The binder covered a mostly helical surface of the archaeal UPF0147 protein DRN11_04785, where exposed tryptophan, methionine and isoleucine side chains lay among serines and acidic residues. The binder was a nanobody, and both chains were numbered sequentially rather than by an antibody scheme. All structures and effects came from computation, not from experiment.

Target sequence: MKMKEEGLKKVCRMLEELSEDISVPRNIRRGAREARELLMKEGESLDVRVASAISLLDELLNDPNIPTHGRTAIWNIMSALESLTASE

Starting nanobody: QVQLQESGGGLVQPGGSLRLSCAASGFTLSNYNMYWVRQAPEKGLEWVSTISAKGDSPYYKDSVKGRFTVSRDNAKNTLYLQMNSLKPEDAAQYYCATFSVGFRGSVYRGQGTQVTVSS

Modelled complex:
């Protein structure tokens, strides 16, 4: 289905933008790249890839040093990811 | 079994108020970041608010800041969203959610509760 492919591409772009944002800590930028890698894995269903990425991003939010715009970006990414599996 | 059950939605006029509740069972709510998300017709899920596990720090989408308040009552294992000054654009199905309960890759979200804003 083309809608899920477009949604996935959008989320990967959001993750890439976060990974390049030097105003957020390096571990957050690395985590964004890792989440993108989880989404791109072959051999796993979209549901598993999305859930893994969401859980990784949720764990990153435990870092108290993330600036507000970085937290907001992560939350928006997580919601977009959840939307990919909610539409079936 | 992990469950989340939202309640408190309804029909209100613009400027009105509602308080949403999210009752959690099967896990201790205070150990996890808790999220409010919403979905309007033909749109994806939109993040609204988060309350962090550590320090109970609340966070809000810019368009709801000053109007919405997230909180939790750990004794009742319940998350709340107080919504004031409601606008037509706030109308949506509202869900509470949590992630990473148990193993990585665990995603839990309730059935949702409908908020309708119309005159």
């Amino acid at each position: 289905m083309k809608m899920k492919e477009e949604g996935l591409k959008k989320v990967c772009r959001m993750l890439e933008e976060l990974s390049e944002d030097i105003s957020v800590p390096r571990n957050i930028r690395r985590g964004a790249r890792e989440a993108r890698e989880l989404l791109m894995k072959e051999g796993e269903s979209l549901d598993v890839r999305v859930a893994s990425a969401i859980s990784l991003l949720d764990e990153l939010l435990n870092d108290p040093n993330i600036p507000t715009h970085g937290r907001t970006a992560i939350w928006n990414i997580m919601s977009a990811l959840e939307s990919l599996t909610a539409s079936e | 079994q992990v469950q989340l059950q939202e309640s408190g939605g309804g029909l209100v006029q613009p400027g009105g108020s509602l308080r949403l509740s999210c009752a959690a069972s099967g896990f201790t709510l205070s150990n996890y970041n808790m999220y409010w998300v919403r979905q309007a017709p033909e749109k994806g899920l939109e993040w609204v608010s988060t309350i962090s596990a550590k320090g109970d720090s609340p966070y809000y989408k810019d368009s709801v800041k000053g109007r919405f308040t997230v909180s939790r009552d750990n004794a009742k294992n319940t998350l709340y969203l107080q919504m004031n000054s409601l606008k037509p654009e706030d109308a949506a199905q509202y869900y509470c959610a949590t992630f990473s309960v148990g193993f990585r890759g665990s995603v839990y979200r309730g059935q949702g509760t409908q908020v309708t804003v119309s005159s």

In the starting model, binder N33 and Y35 in CDR1 hydrogen-bonded to target D58. The binder's framework and CDR2 lay against target W75, while CDR3 covered the helix around target S55. This design was the first lead, and each variant was made from and compared with the current lead.

## Variant 1: R104N

R104N in CDR3 came out behind in the prediction. The arginine had rested against target S55 and formed a salt bridge with E59. Short, neutral asparagine probably could not replace those contacts, although the variant could not be placed reliably on the target.

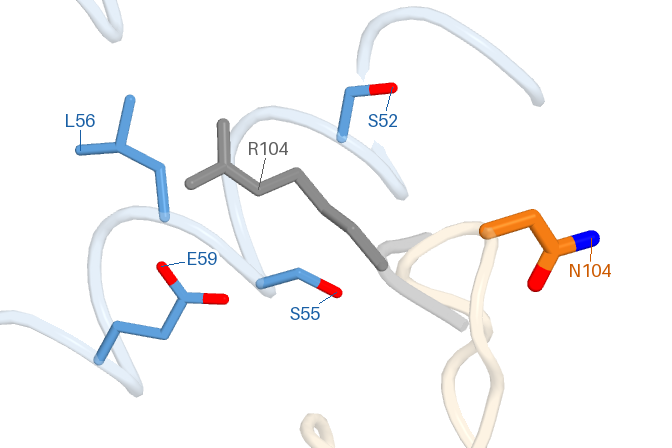
R104N overlaid on the earlier pose, with the old side chain gray, the new one orange and target S52, S55, L56 and E59 blue. The close-ups each come from a single predicted structure, whose polar contacts are dashed; the discussion ignores those that don't recur across predictions.

## Variant 2: Y35L

Y35L in CDR1 was predicted to diminish binding sharply. Tyrosine had hydrogen-bonded to target D58 while lying against W75 and M78. Leucine offered neither a hydroxyl nor a flat ring, which may explain why no dependable binding arrangement emerged.

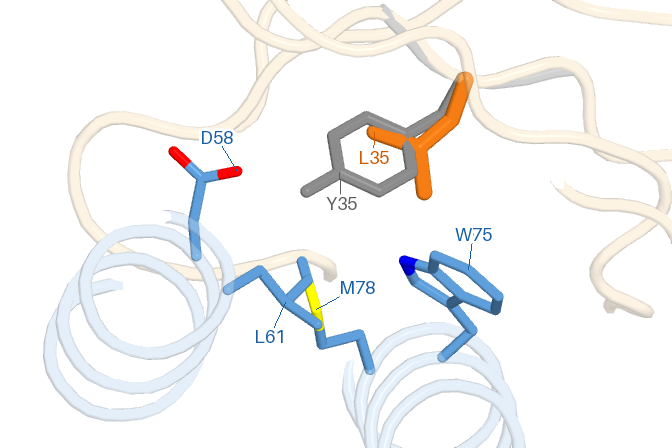
Y35L overlaid on the earlier pose, with target D58, L61, W75 and M78.

## Variant 3: Y35L and S100N

Combining Y35L with S100N in CDR3 had a strongly negative predicted effect. The changes removed the hydroxyls that had bonded to target D58 and S55, and the modelled complex was uncertain. Y35L alone had been very damaging, so the role of S100N remained unknown.

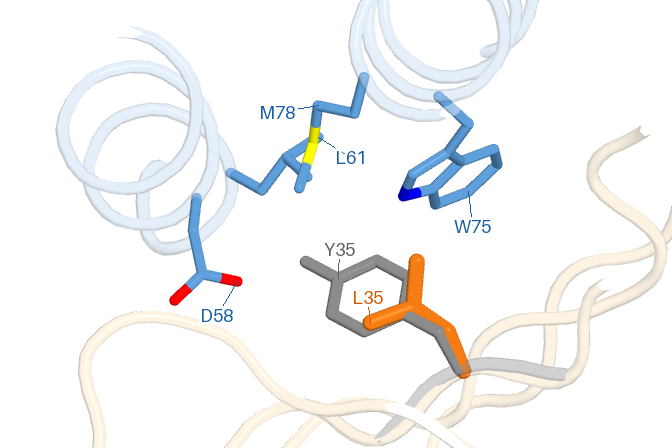
Y35L of the double variant, overlaid on the earlier pose near target D58, L61, W75 and M78.

## Variant 4: Y35F

Y35F made the nanobody far less likely to bind, by the model. Phenylalanine kept the ring and lacked only the hydroxyl, yet gave no reliable placement. This suggested that the hydrogen bond to target D58 was central to the tyrosine's contribution.

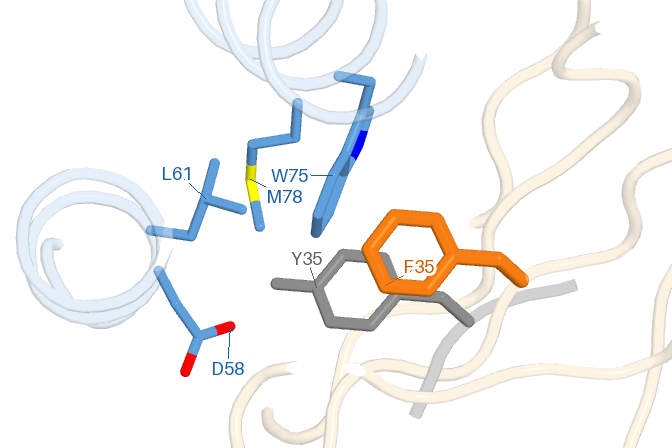
Y35F beside target D58, L61, W75 and M78.

## Variant 5: V107F

V107F in CDR3 was predicted to boost binding and became the current lead. Valine had touched target A51, whereas phenylalanine lay against E82 in a shifted complex. Binder V37 and L45 now met target W75, and binder N33 gained a hydrogen bond to the backbone of target D58, while framework contacts with target S79, E82 and S83 disappeared. The gain may have reflected better burial of the tryptophan as much as the new ring's own contact.

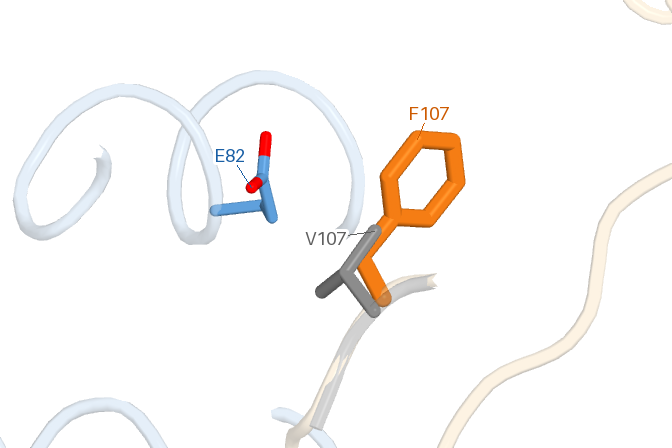
V107F near target E82, with the old binder overlaid on the new pose.

## Variant 6: Y59E

Y59E in CDR2 came out far behind in the prediction. The tyrosine had lain against target P64 and R71. Glutamate might have paired with that arginine, but no trustworthy complex resulted, suggesting that this patch needed a broad packing surface more than an opposite charge.

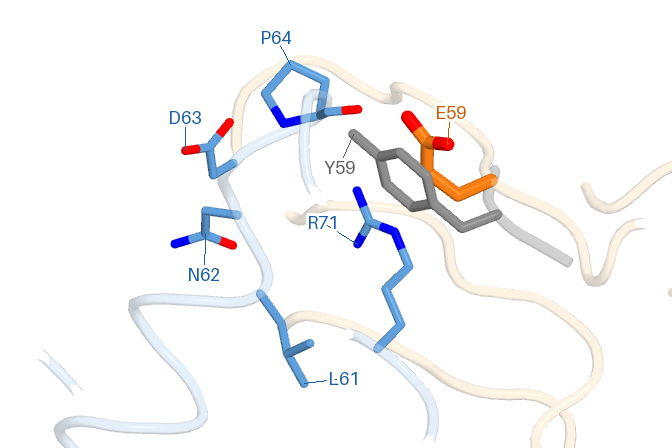
Y59E with target L61, N62, D63, P64 and R71.

## Variant 7: F107A

F107A was predicted to be very harmful. It removed the ring that had rested on target E82 and left the binder's position uncertain. A methyl group was probably too small to support this edge of the interface.

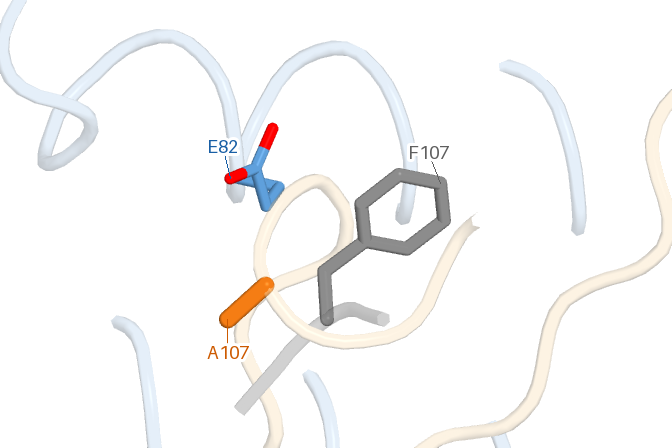
F107A overlaid on the earlier pose near target E82.

## Variant 8: Y59N

The predicted effect of Y59N was negative. Asparagine still touched target R71 and added a hydrogen bond to it, but no longer reached P64. Framework contacts with target T68 and W75 were also lost. The new polar bond apparently did not make up for the ring's packing.

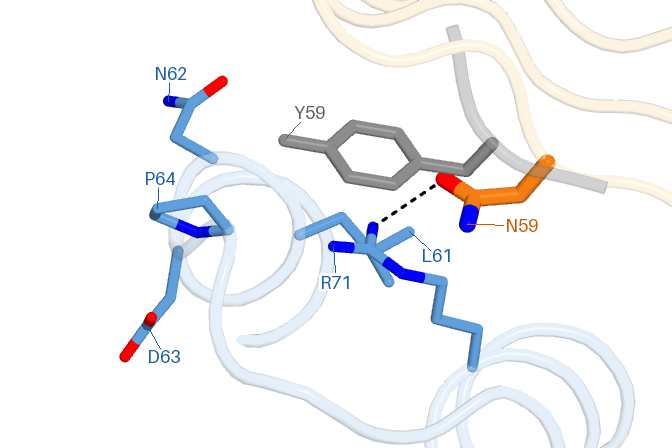
Y59N with target L61, N62, D63, P64 and R71.

## Variant 9: N33Y

By the model, N33Y in CDR1 left the nanobody much less likely to bind. Asparagine had hydrogen-bonded to both the side chain and the backbone of target D58. Tyrosine may have been too bulky there, though the structure was too uncertain to confirm this.

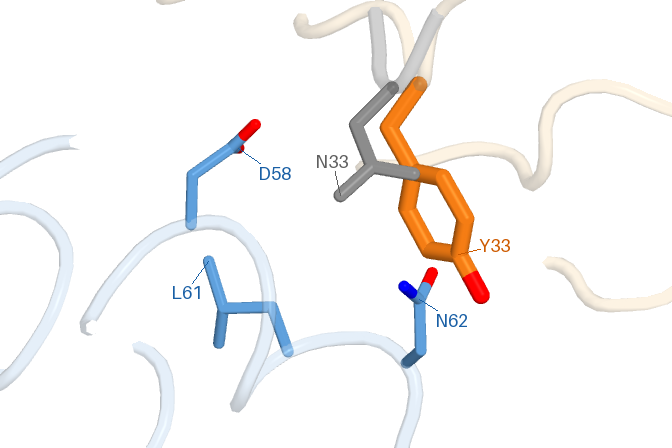
N33Y overlaid on the earlier pose, with target D58, L61 and N62.

## Variant 10: F99L

F99L in CDR3 was predicted to diminish binding. Leucine touched target I54 and M78 just as phenylalanine had, so the cause may have lain elsewhere. Among other rearrangements, binder N33 traded a hydrogen bond to target D58 for one to N62, and binder Y35 lost contact with target M78.

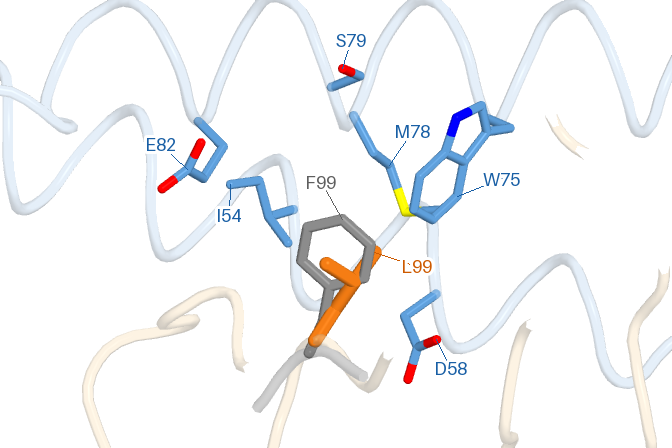
F99L among target I54, D58, W75, M78, S79 and E82.

## Variant 11: G105F

G105F in CDR3 fell behind in the prediction. Glycine had only grazed target A51, I54 and S55, and phenylalanine found no lasting partner. The neighbouring binder R104 lost its hydrogen bond to target S55, so the added bulk may have disturbed the loop.

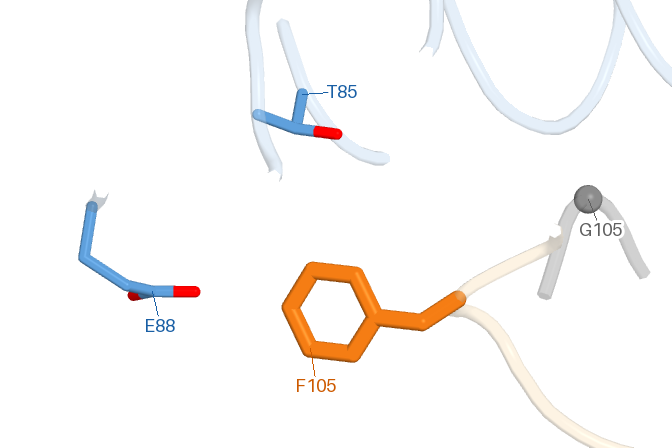
G105F with target T85 and E88, the old binder overlaid on the new pose.

## Variant 12: F107G

F107G had a large negative predicted effect. With no side chain left to meet target E82, the binder had no well-defined position. Like alanine, glycine pointed to a need for some hydrophobic bulk here.

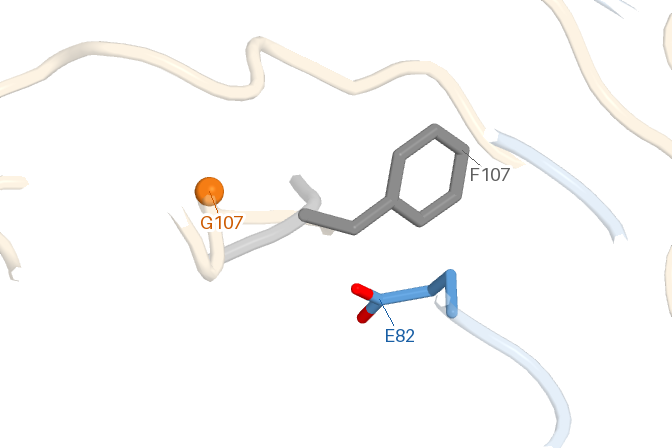
F107G near target E82.

## Variant 13: F99V and R104G

Together, F99V and R104G in CDR3 were predicted to be harmless but no improvement, and the current lead stayed. Valine kept contact with target I54 and met D58 instead of M78. Glycine gave up the arginine's hydrogen bond and packing at target S55 and merely brushed A51. A gain and a loss may have cancelled, but this variant could not separate them.

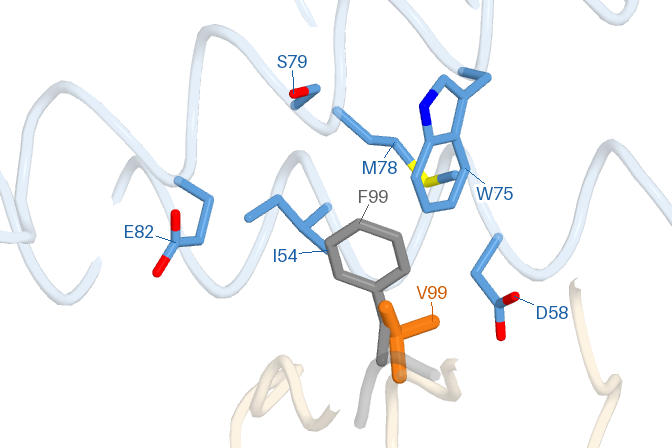
F99V among target I54, D58, W75, M78, S79 and E82.

## Variant 14: N33K and K54Q

N33K in CDR1 with K54Q in CDR2 was predicted to be harmful. The new lysine replaced the asparagine's hydrogen bonds to target D58 with a salt bridge, touched L61 and bonded to N62. The glutamine lost the contact that binder K54 had made with target N62, and binder Y59 left target P64. The salt bridge apparently did not offset the losses, though neither change could be blamed alone.

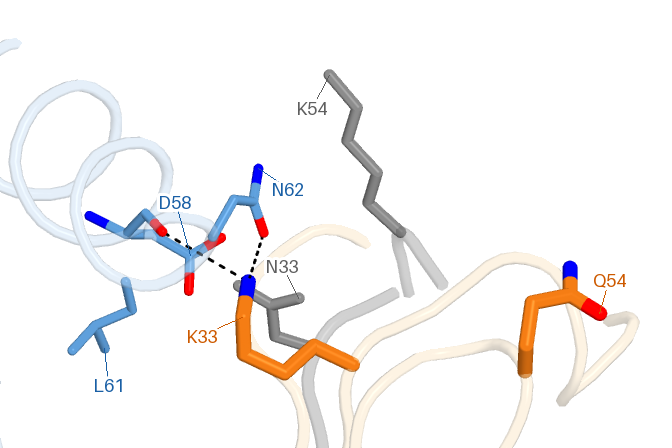
N33K and K54Q with target D58, L61 and N62.

## Variant 15: F99V and S100D

F99V with S100D came out ahead in the prediction, and both changes entered the current lead. Valine again lay against target I54 and D58 rather than I54 and M78. Where serine had only skimmed the surface, aspartate packed against target S55 and hydrogen-bonded to it. That firmer contact may have outweighed repulsion from nearby target D58, but the credit belonged to the pair.

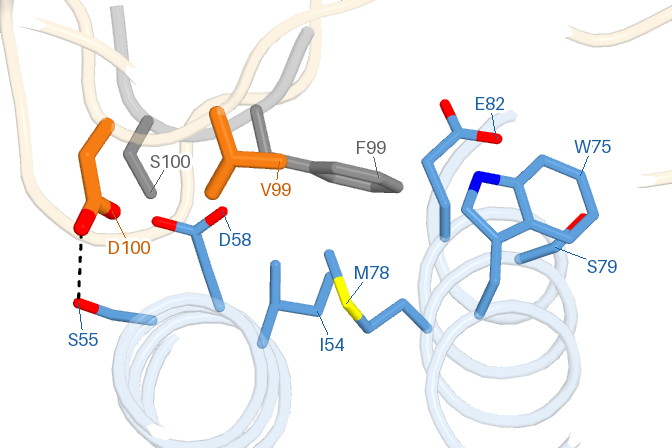
F99V and S100D with target I54, S55, D58, W75, M78, S79 and E82.

## Variant 16: R104G

On its own, R104G was predicted to diminish binding. Arginine had stretched across target S52 and S55, whereas glycine scarcely reached A51. The current lead had no salt bridge at this position, so the loss probably reflected the long side chain's packing or a more flexible loop.

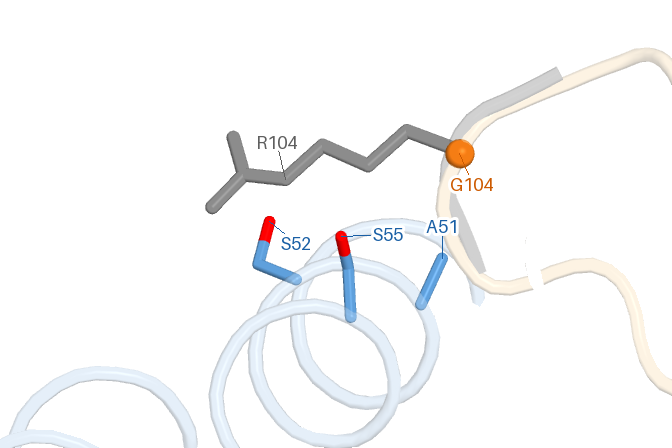
R104G with target A51, S52 and S55.

## Variant 17: F107V

F107V, which restored the starting residue, was predicted to be helpful and was kept. Valine retained the contact with target E82 and added I54. The backbones of binder L45 and W47 gained hydrogen bonds to target N76 and T72, respectively, while binder N33 released target D58 and binder Y59 left target R71. The reversal of variant 5 suggested that the best size at position 107 depended on binder residues 99 and 100.

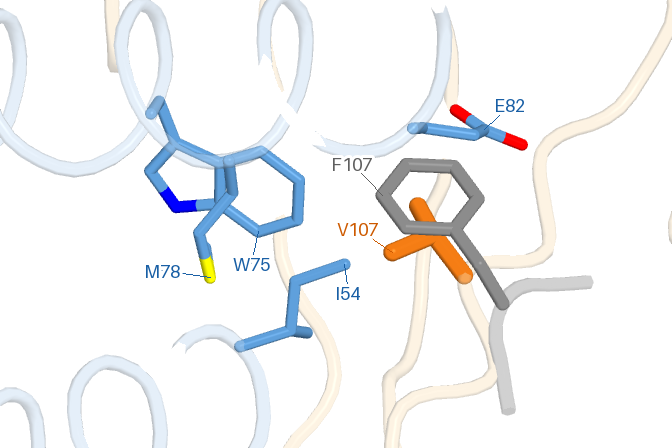
F107V with target I54, W75, M78 and E82.

## The resulting design

Variant 17 was the best design overall. It differed from the start only by F99V and S100D, yet came out far ahead of it in the prediction, with a confidently modelled interface.

Final nanobody: QVQLQESGGGLVQPGGSLRLSCAASGFTLSNYNMYWVRQAPEKGLEWVSTISAKGDSPYYKDSVKGRFTVSRDNAKNTLYLQMNSLKPEDAAQYYCATVDVGFRGSVYRGQGTQVTVSS

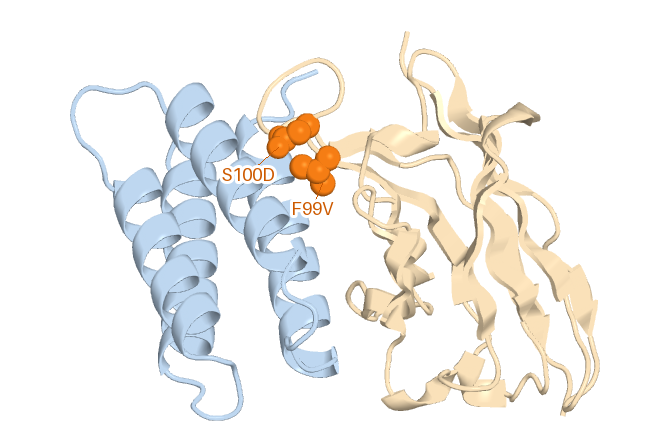
The whole final complex, with the target pale blue, the binder pale orange and side chains that differ from the start as orange spheres.

## What the predictions favored

The predictions favored a binder that surrounded target W75, here with Y35, V37, W47, A97 and V99, and offered a hydrogen bond to target D58. Binder Y35 did both, and neither leucine nor phenylalanine could replace it. The small polar N33 was preferred near target D58 and N62, as was the aromatic Y59 against target P64.

In CDR3, the favored combination was V99 with D100 bonding to target S55, a long R104 across target S52 and S55, and glycine at 105. Position 107 needed a hydrophobic side chain larger than alanine, with valine preferred once V99 and D100 were present. The changes to avoid were removing the hydroxyl at 35, adding bulky rings at 33 or 105, replacing the ring at 59 with a smaller polar group, placing leucine at 99, shortening 104 on its own and trimming 107 to alanine or glycine.